Variants of a minibinder against a Fusarium LAGLIDADG endonuclease

The target is a LAGLIDADG endonuclease from Fusarium.

Target sequence: MTDFWQARVYDQRNLKGSHEDVHGYKCGNVGSSKFKVNSIHLRSKTFCYLYQKKDCKGSRIYVSRDVNDLHLDTVNSVLCVNNPN

Starting binder sequence: SSEIIRALAEAMKDLAVREKRKATGASGSVRVSFRELRDFLRRVLPENGISPDEAQAVIDYVRRAAAQ

Computed backbone of the complex, before any changes:
């Protein structure tokens, strides 16, 4: 398995601004006081869950494609997986 | 840790349900049996770089949850 990123979260809408990379299968904490997640880009066959709290806890939403404007109060962790089908 | 296993198991269950709904064309609720979920995990988790031991831990977790 490569350490290649599966998704990128951005602090601006439309996949703009600074980004943080999310690697597959493991929970990745994202964001900070200076980085609010506002959009997300997924690689092919990638599916992600965006969690309100760190460590993939709290409420979550499912994304299966790029989202240009998430409209979420907070995203503090992300779990992405690759489903080859 | 057990938190990562839980989060992964829950995510995989959601994916298995979504995949089955798409495959069957169902417009309503779709149930995934333990056997179907186990087979899905065995196919998908290795593609995500999860070791055989970690994959078995996820399978054990979903088996215990199904037995409740």
């Amino acid at each position: 398995m490569t350490d290649f990123w599966q998704a990128r979260v951005y602090d601006q809408r439309n996949l703009k601004g600074s980004h943080e990379d999310v690697h597959g299968y493991k929970c990745g904490n994202v964001g900070s006081s200076k980085f609010k997640v506002n959009s997300i880009h997924l690689r092919s066959k990638t599916f992600c869950y965006l969690y309100q709290k760190k460590d993939c806890k709290g409420s979550r939403i499912y994304v299966s494609r790029d989202v240009n404007d998430l409209h979420l109060d907070t995203v503090n962790s992300v779990l992405c997986v690759n489903n080859p089908n | 840790s057990s938190e990562i296993i839980r989060a992964l198991a829950e995510a995989m269950k959601d994916l298995a349900v979504r995949e089955k709904r798409k495959a069957t064309g169902a417009s309503g609720s779709v149930r995934v049996s333990f056997r179907e979920l186990r087979d899905f995990l065995r196919r998908v988790l290795p593609e995500n770089g999860i070791s055989p031991d970690e994959a078995q831990a996820v399978i054990d977790y979903v088996r215990r949850a199904a037995a409740q």

All structures and binding effects described here, however reasonable they seem, are computed and have not been measured.

(1) F40N/N48I alters helix 2 of the binder, where Phe40 grazes target Asn83, and Asn48 lies against target Tyr25, Val81 and Asn82 and hydrogen-bonds to the Asn82 backbone. Computed binding goes down sharply, and the starting design remains the incumbent. The mutant cannot be placed reliably on the target. An isoleucine side chain cannot form that hydrogen bond, and losing the phenylalanine may also loosen the binder's own packing.

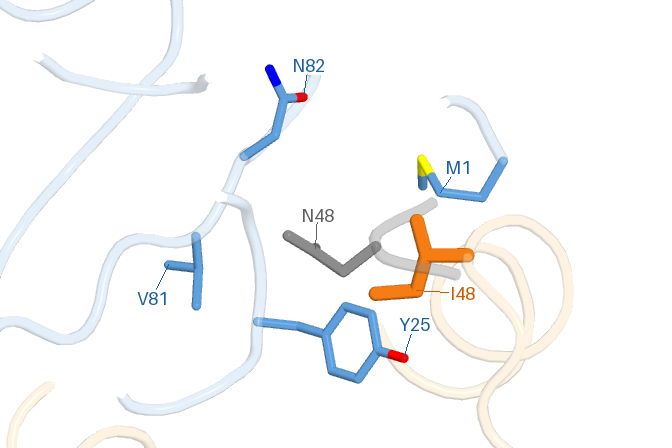
N48I overlaid on the earlier pose near target Tyr25, Val81 and Asn82, with the old side chain gray, the new one orange and target residues blue. These views use one predicted model apiece and draw its polar contacts as dashes; only those that persist from model to model count as bonds in the text.

(2) E19Y/V44L replaces Glu19 in helix 1, which hydrogen-bonds to target Asn83, and Val44 in helix 2, which brushes target Asn82 and Asn83. Predicted binding is greatly reduced. No dependable complex emerges, possibly because two larger side chains crowd the same stretch of the target.

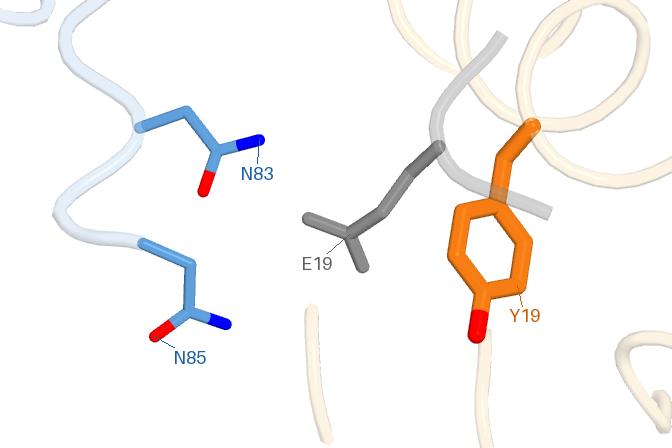
E19Y overlaid on the earlier pose, beside target Asn83 and Asn85.

(3) L15R/I50Q changes Leu15 in helix 1, which rests on target Phe47, Tyr62 and Val81, and the binder's loop residue Ile50, which rests on target Tyr25. The pair is predicted to be harmful. The binding mode becomes uncertain, plausibly because charged and polar groups are poor partners for these aromatic and aliphatic surfaces.

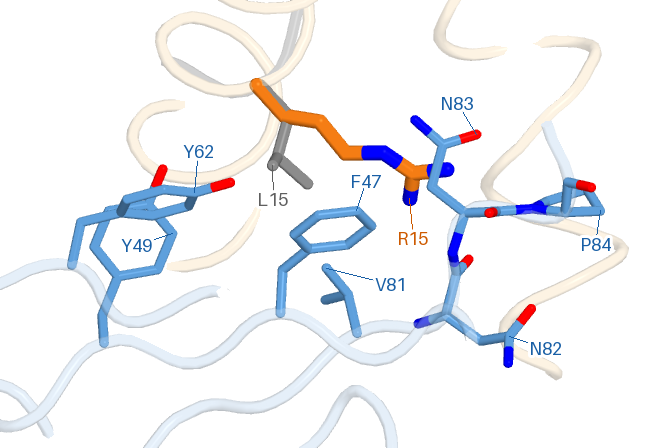
L15R overlaid on the earlier pose, near target Phe47, Tyr62 and Val81.

(4) A11W/R18W puts two tryptophans into helix 1. Binder Ala11 touches target Tyr49 and hydrogen-bonds to it through the backbone, while binder Arg18 leans on target Tyr62. Computed binding goes down steeply. There is no trustworthy pose to inspect, but the indole rings may be too bulky for the helix to settle against the target's strands.

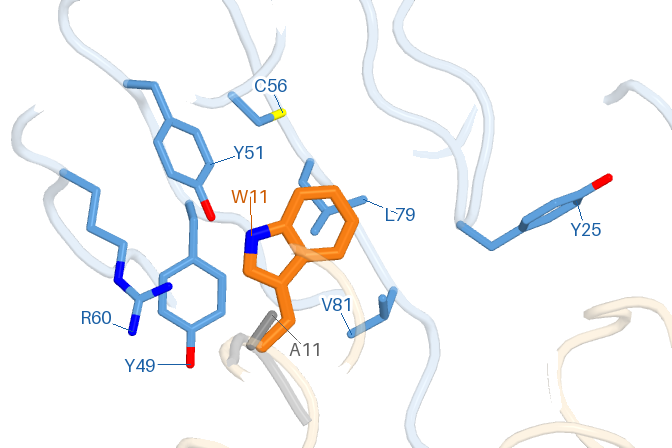
A11W overlaid on the earlier pose, among target Tyr49, Tyr51, Leu79 and Val81.

(5) D14G/R43A removes Asp14 of helix 1, which contacts target Tyr49 and forms a salt bridge with target Arg60, and Arg43 of helix 2, which only skims target Asn83 and Asn85. The mutant is predicted to be very harmful to binding, and its placement is unresolved. Glycine gives up the acidic side chain and probably destabilizes the helix, although the two replacements cannot be separated.

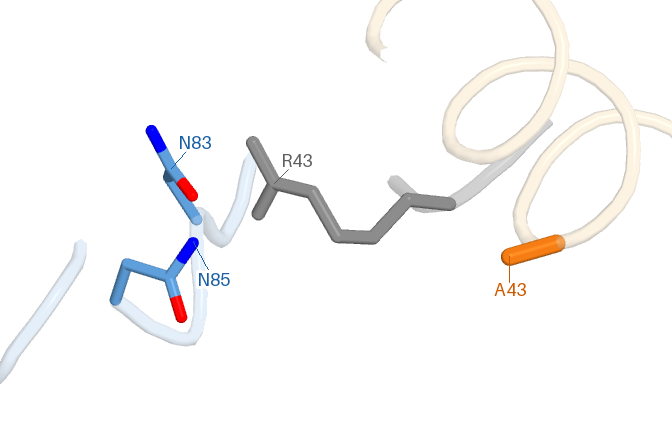
R43A overlaid on the earlier pose, beside target Asn83 and Asn85.

(6) A11I/E47G replaces binder Ala11, against target Tyr49, and Glu47 of helix 2, against target Pro84. Predicted binding is strongly reduced. With no well-defined complex, contacts cannot explain the result. Glycine may weaken helix 2, and isoleucine may have an awkward shape for position 11.

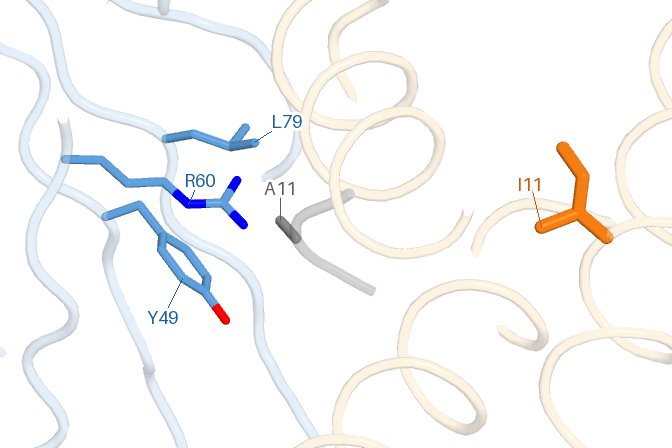
A11I overlaid on the earlier pose, near target Tyr49, Arg60 and Leu79.

(7) I4E/A11V changes two helix 1 residues: Ile4, which has no consistent target contact, and Ala11, against target Tyr49. Computed binding goes up markedly, and this mutant becomes the incumbent. Val11 loses the backbone hydrogen bond but touches target Leu79 as well as Tyr49, while Glu4 finds no steady partner. Elsewhere, binder Glu54 gains a hydrogen bond to target Tyr25, binder Val44 meets target Asn83, and binder Leu15 leaves target Tyr62. Fuller hydrophobic packing at position 11 is a likely contributor, though I4E may share the credit.

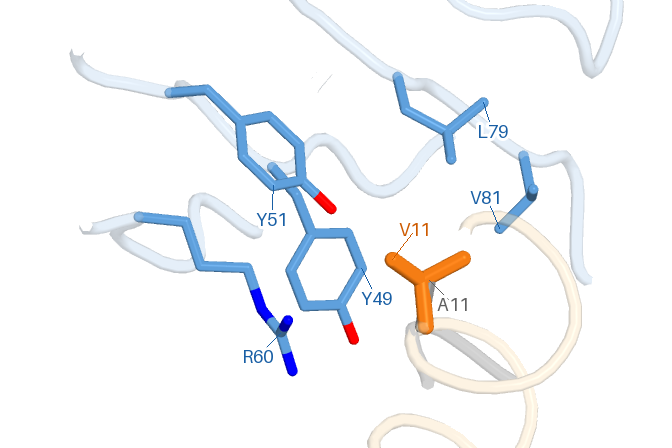
A11V with target Tyr49, Leu79 and Val81.

(8) V11I/E47F enlarges binder Val11, which sits on target Tyr49 and Leu79, and binder Glu47, which sits on target Pro84. Predicted binding is reduced. Ile11 contacts target Cys48, Tyr49 and Val81 but not Leu79, and Phe47 stays on Pro84. Helix 1 gains hydrogen bonds to target Cys27, Cys56 and Tyr49, yet its Glu19 loses the one to target Asn83. The binder may be shifting into a less favorable seat.

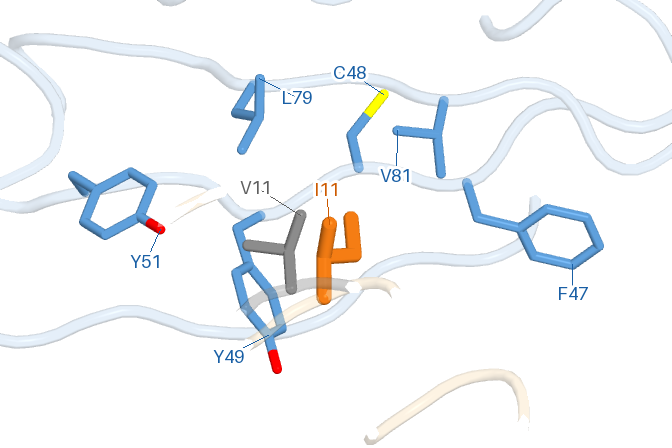
V11I with target Cys48, Tyr49, Leu79 and Val81.

(9) D14P/L15Q replaces neighbors in helix 1. In the incumbent, Asp14 touches and hydrogen-bonds to target Tyr49, and Leu15 contacts target Phe47. Computed binding goes down a long way, leaving no credible docked arrangement. Proline probably disrupts the helix, while glutamine brings a polar amide to a hydrophobic surface.

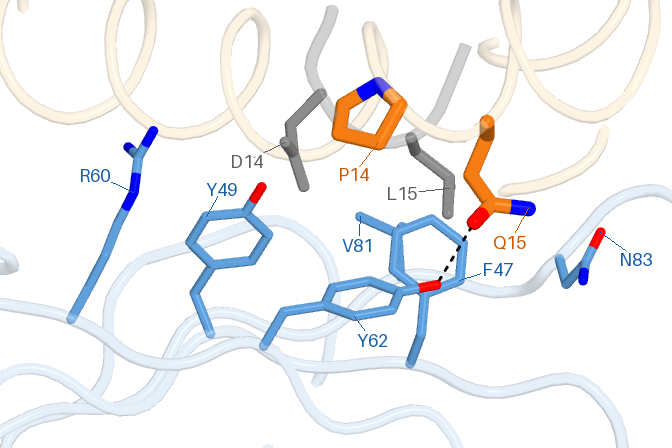
D14P/L15Q with target Phe47, Tyr49, Arg60 and Tyr62.

(10) E47D/I50A shortens binder Glu47, on target Pro84, and binder Ile50, on target Tyr25. Predicted binding is improved, and both replacements are carried forward. Asp47 makes no lasting contact, whereas Ala50 still touches Tyr25. Binder Leu15 gains target Tyr49 and Val81, while binder Val44 and Asn48 release target Asn83 and Val81, respectively. Less bulk on this side may let helix 1 sit more closely on the strands.

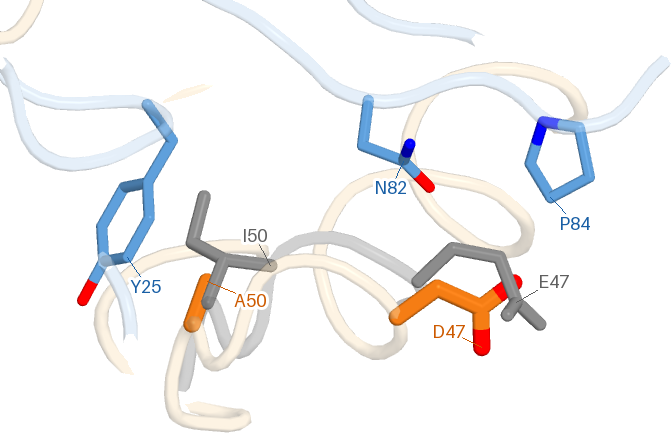
E47D/I50A with target Tyr25, Asn82 and Pro84.

(11) V44Y/N48T alters helix 2, where Val44 lightly touches target Val81, Asn82 and Asn83. Binder Asn48 contacts target Tyr25 and Asn82 and hydrogen-bonds to the latter's backbone. The combination is predicted to be highly harmful, and no reliable pose is found. Threonine is probably too short to reproduce the amide's hydrogen bond, and tyrosine may add crowding.

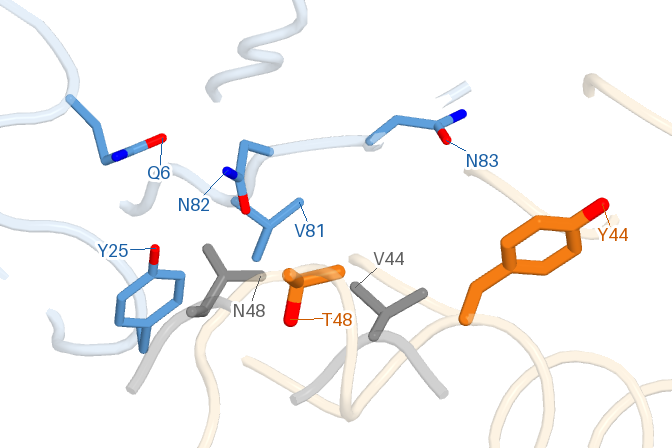
V44Y/N48T with target Gln6, Tyr25, Val81, Asn82 and Asn83.

(12) R43Y/V44T changes two helix 2 residues with only glancing contacts, Arg43 near target Asn83 and Asn85, and Val44 near target Val81 to Asn83. Predicted binding is much reduced. Tyr43 has no stable partner, and Thr44 meets target Tyr25. Binder Glu3 gains a salt bridge with target Lys57, but binder Glu19 loses its hydrogen bond to target Asn83. These scattered changes suggest that residues with little direct contact can still set the binder's orientation.

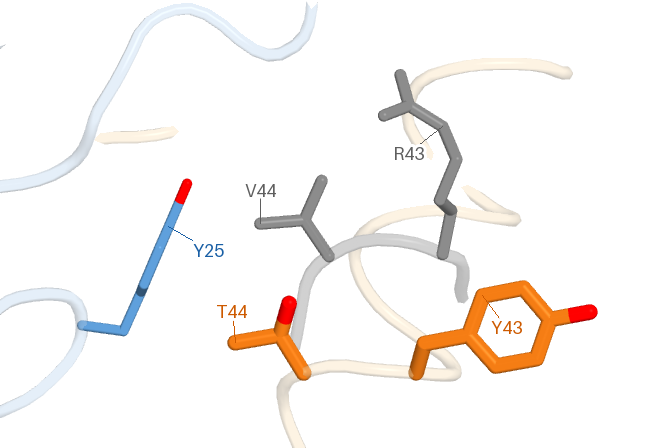
R43Y/V44T near target Tyr25, with the earlier binder overlaid on the new pose.

(13) E19Q/A50F replaces binder Glu19, hydrogen-bonded to target Asn83, and binder Ala50, against target Tyr25. Computed binding goes down substantially. Both new residues keep those contacts, and binder Asp47 reaches target Pro84, but binder Glu54 loses both its packing and its hydrogen bond with Tyr25. The phenyl ring may push helix 3 away from that tyrosine, and losing the charge at position 19 may also matter.

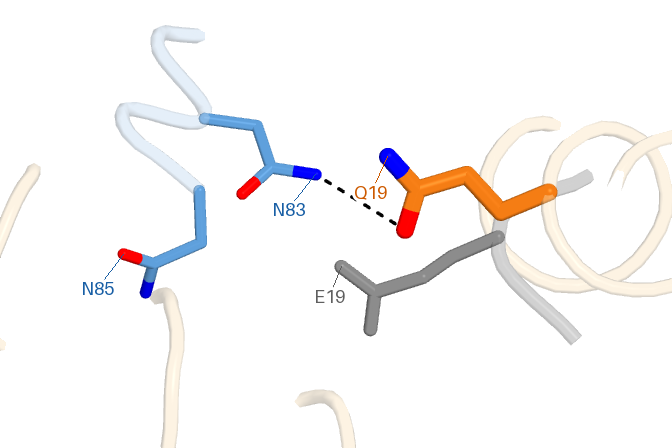
E19Q with target Asn83 and Asn85.

(14) V44Y/A50V adds bulk at binder Val44, on the fringe of target Val81 to Asn83, and at binder Ala50, on target Tyr25. Predicted binding is severely reduced. Tyr44 reaches target Pro84, Val50 stays on Tyr25, and binder Asn48 regains target Val81. However, binder Glu10 loses its salt bridge to target Arg60, and binder Glu54 its hydrogen bond to Tyr25. The added packing appears to come at the expense of more useful polar contacts.

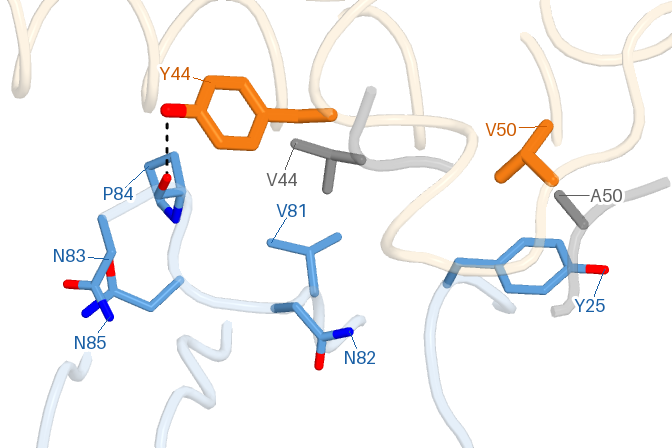
V44Y/A50V with target Tyr25, Val81, Asn83 and Pro84.

(15) A50M/A67S changes binder Ala50, on target Tyr25, and Ala67 of helix 3, which has no regular target contact. The replacements are predicted to be harmful. Met50 still touches Tyr25, and Ser67 remains unengaged. Binder Val44 and Asp47 pick up target Asn83 and Pro84, respectively, while binder Glu54 no longer lies against Tyr25. The longer side chain at position 50 may disturb the fit around this ring.

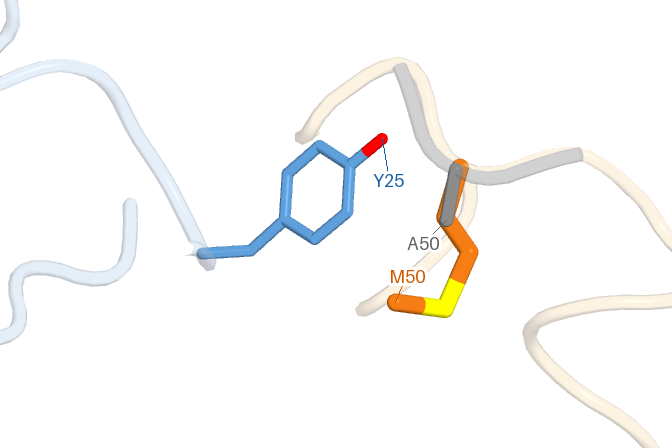
A50M with target Tyr25.

(16) M12L/A50V replaces Met12 of helix 1, on target Val81, and binder Ala50, on target Tyr25. Computed binding goes down. Both contacts persist, binder Val11 gains a backbone hydrogen bond to target Tyr49, and binder Asp47 meets target Pro84. In exchange, binder Leu15 leaves target Tyr49 and Val81, and binder Glu54 loses its hydrogen bond to Tyr25. That bond is missing in both Val50 mutants, which suggests a role for valine, although it coexists with Ile50 and so size alone is no explanation.

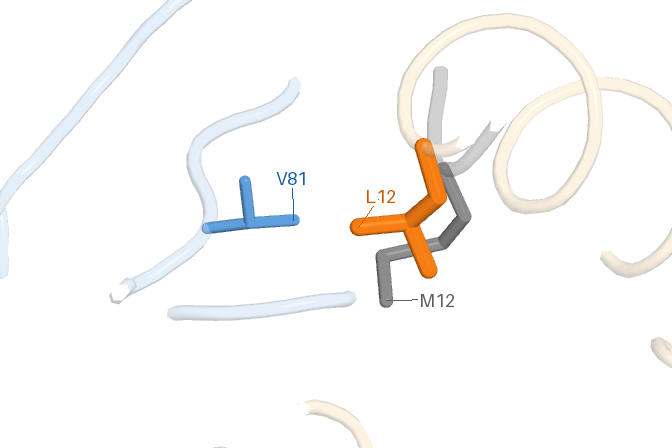
M12L with target Val81.

(17) D14E/E54D changes the lengths of two acidic side chains. Asp14 of helix 1 touches and hydrogen-bonds to target Tyr49, and Glu54 of helix 3 does the same with target Tyr25. Predicted binding is reduced. Both new residues preserve these interactions, and Glu14 adds target Tyr62. Binder Ala7 gains target Cys56, and binder Val11 and Asn48 gain target Val81, while binder Leu15 leaves Tyr49. The contacts do not readily explain the decline.

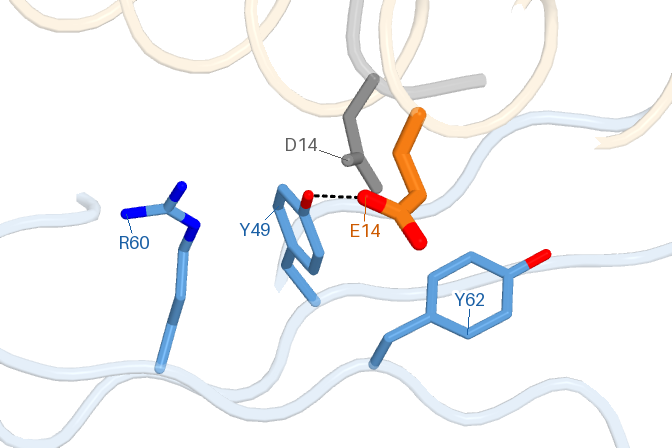
D14E with target Tyr49, Arg60 and Tyr62.

(18) E3S/V11L alters helix 1 at Glu3, which lies against target Lys57, and Val11, which lies against target Tyr49 and Leu79. The pair is predicted to be helpful, and the mutant becomes the incumbent. Leu11 spans target Tyr49, Tyr62, Leu79, Cys80 and Val81. Ser3 keeps Lys57 and hydrogen-bonds to the backbone of target Asp55. Binder Glu4 now contacts target Lys26 and Cys27 and hydrogen-bonds to the Cys27 backbone, although binder Leu15 leaves Tyr49. Leucine, branching farther from the backbone than valine or isoleucine, probably fills the hydrophobic patch better, and the new hydrogen bonds may also contribute.

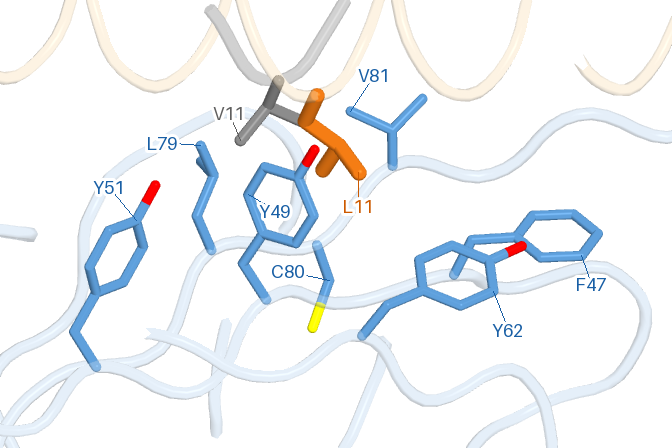
V11L with target Tyr49, Tyr62, Leu79, Cys80 and Val81.

(19) F40Y/A50R replaces binder Phe40, now resting on target Asn83, and binder Ala50, on target Tyr25. Computed binding goes down heavily. Tyr40 hydrogen-bonds to Asn83, while Arg50 bonds to the Tyr25 backbone and touches target Lys26. Meanwhile, Tyr25 loses its packing with binder Leu8 and its hydrogen bond with the backbone of binder Gly49, and binder Asn48 no longer bonds to target Gln6. Arginine may pry the loop away while bringing positive charge near a lysine, though F40Y is not tested separately.

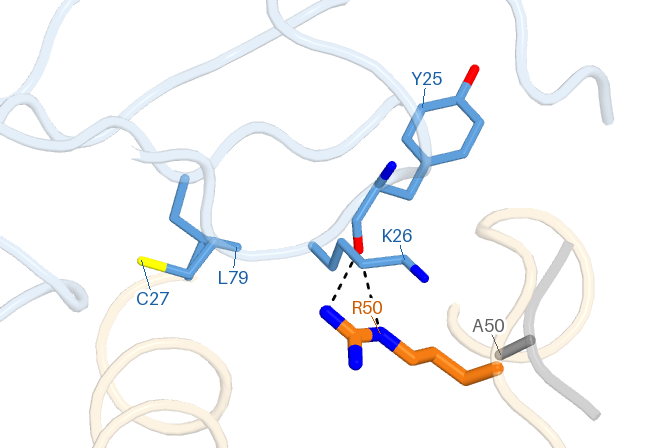
A50R with target Tyr25, Lys26, Cys27 and Leu79.

The best design overall is mutant 18, which differs from the start by E3S/I4E/A11L/E47D/I50A. Its predicted binding is greatly improved over the start, and its interface is modelled with confidence.

Final binder sequence: SSSEIRALAELMKDLAVREKRKATGASGSVRVSFRELRDFLRRVLPDNGASPDEAQAVIDYVRRAAAQ

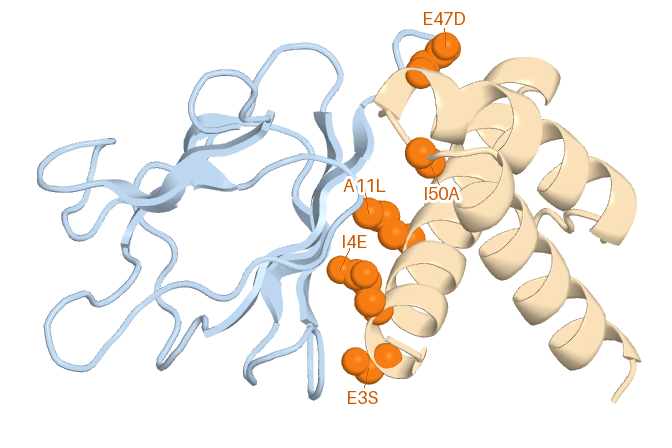
The whole final complex, with the target pale blue, the binder pale orange and side chains that differ from the start as orange spheres.

The predictions favor a binder whose first helix lays aliphatic side chains across the target's strands at Phe47, Tyr49, Tyr62, Leu79 and Val81. Binder position 11 is central, with leucine in the best design, valine in the next best, and isoleucine or tryptophan only in mutants that lose. Binder Leu8, Met12 and Leu15 extend this hydrophobic face, and Arg18 rests on target Tyr62. Because every mutant carries two replacements, all single-position preferences are inferences.

Around this face, the favored contacts are polar. Binder Ser3, Glu4 and Arg6 hydrogen-bond to the target backbone at Asp55, Cys27 and Cys56, respectively. The binder's acidic Glu10, Asp14 and Glu19 pair with target Arg60, Tyr49 and Asn83, in that order. A second cluster surrounds target Tyr25, where the models favor a small alanine at binder position 50, flanked by hydrogen bonds from Glu54 and the Gly49 backbone. Next to it, the amide of binder Asn48 links target Gln6 and the Asn82 backbone.

The predictions disfavor glycine or proline at the helical positions tested, polar residues in place of binder Leu15, loss of the Asn48 amide, and side chains larger than alanine at position 50. They also favor keeping binder Phe40, Arg43 and Val44, despite their limited contact with the target. Packing against target Pro84 appears dispensable, and added contacts generally bring no predicted benefit when they displace those around target Tyr25.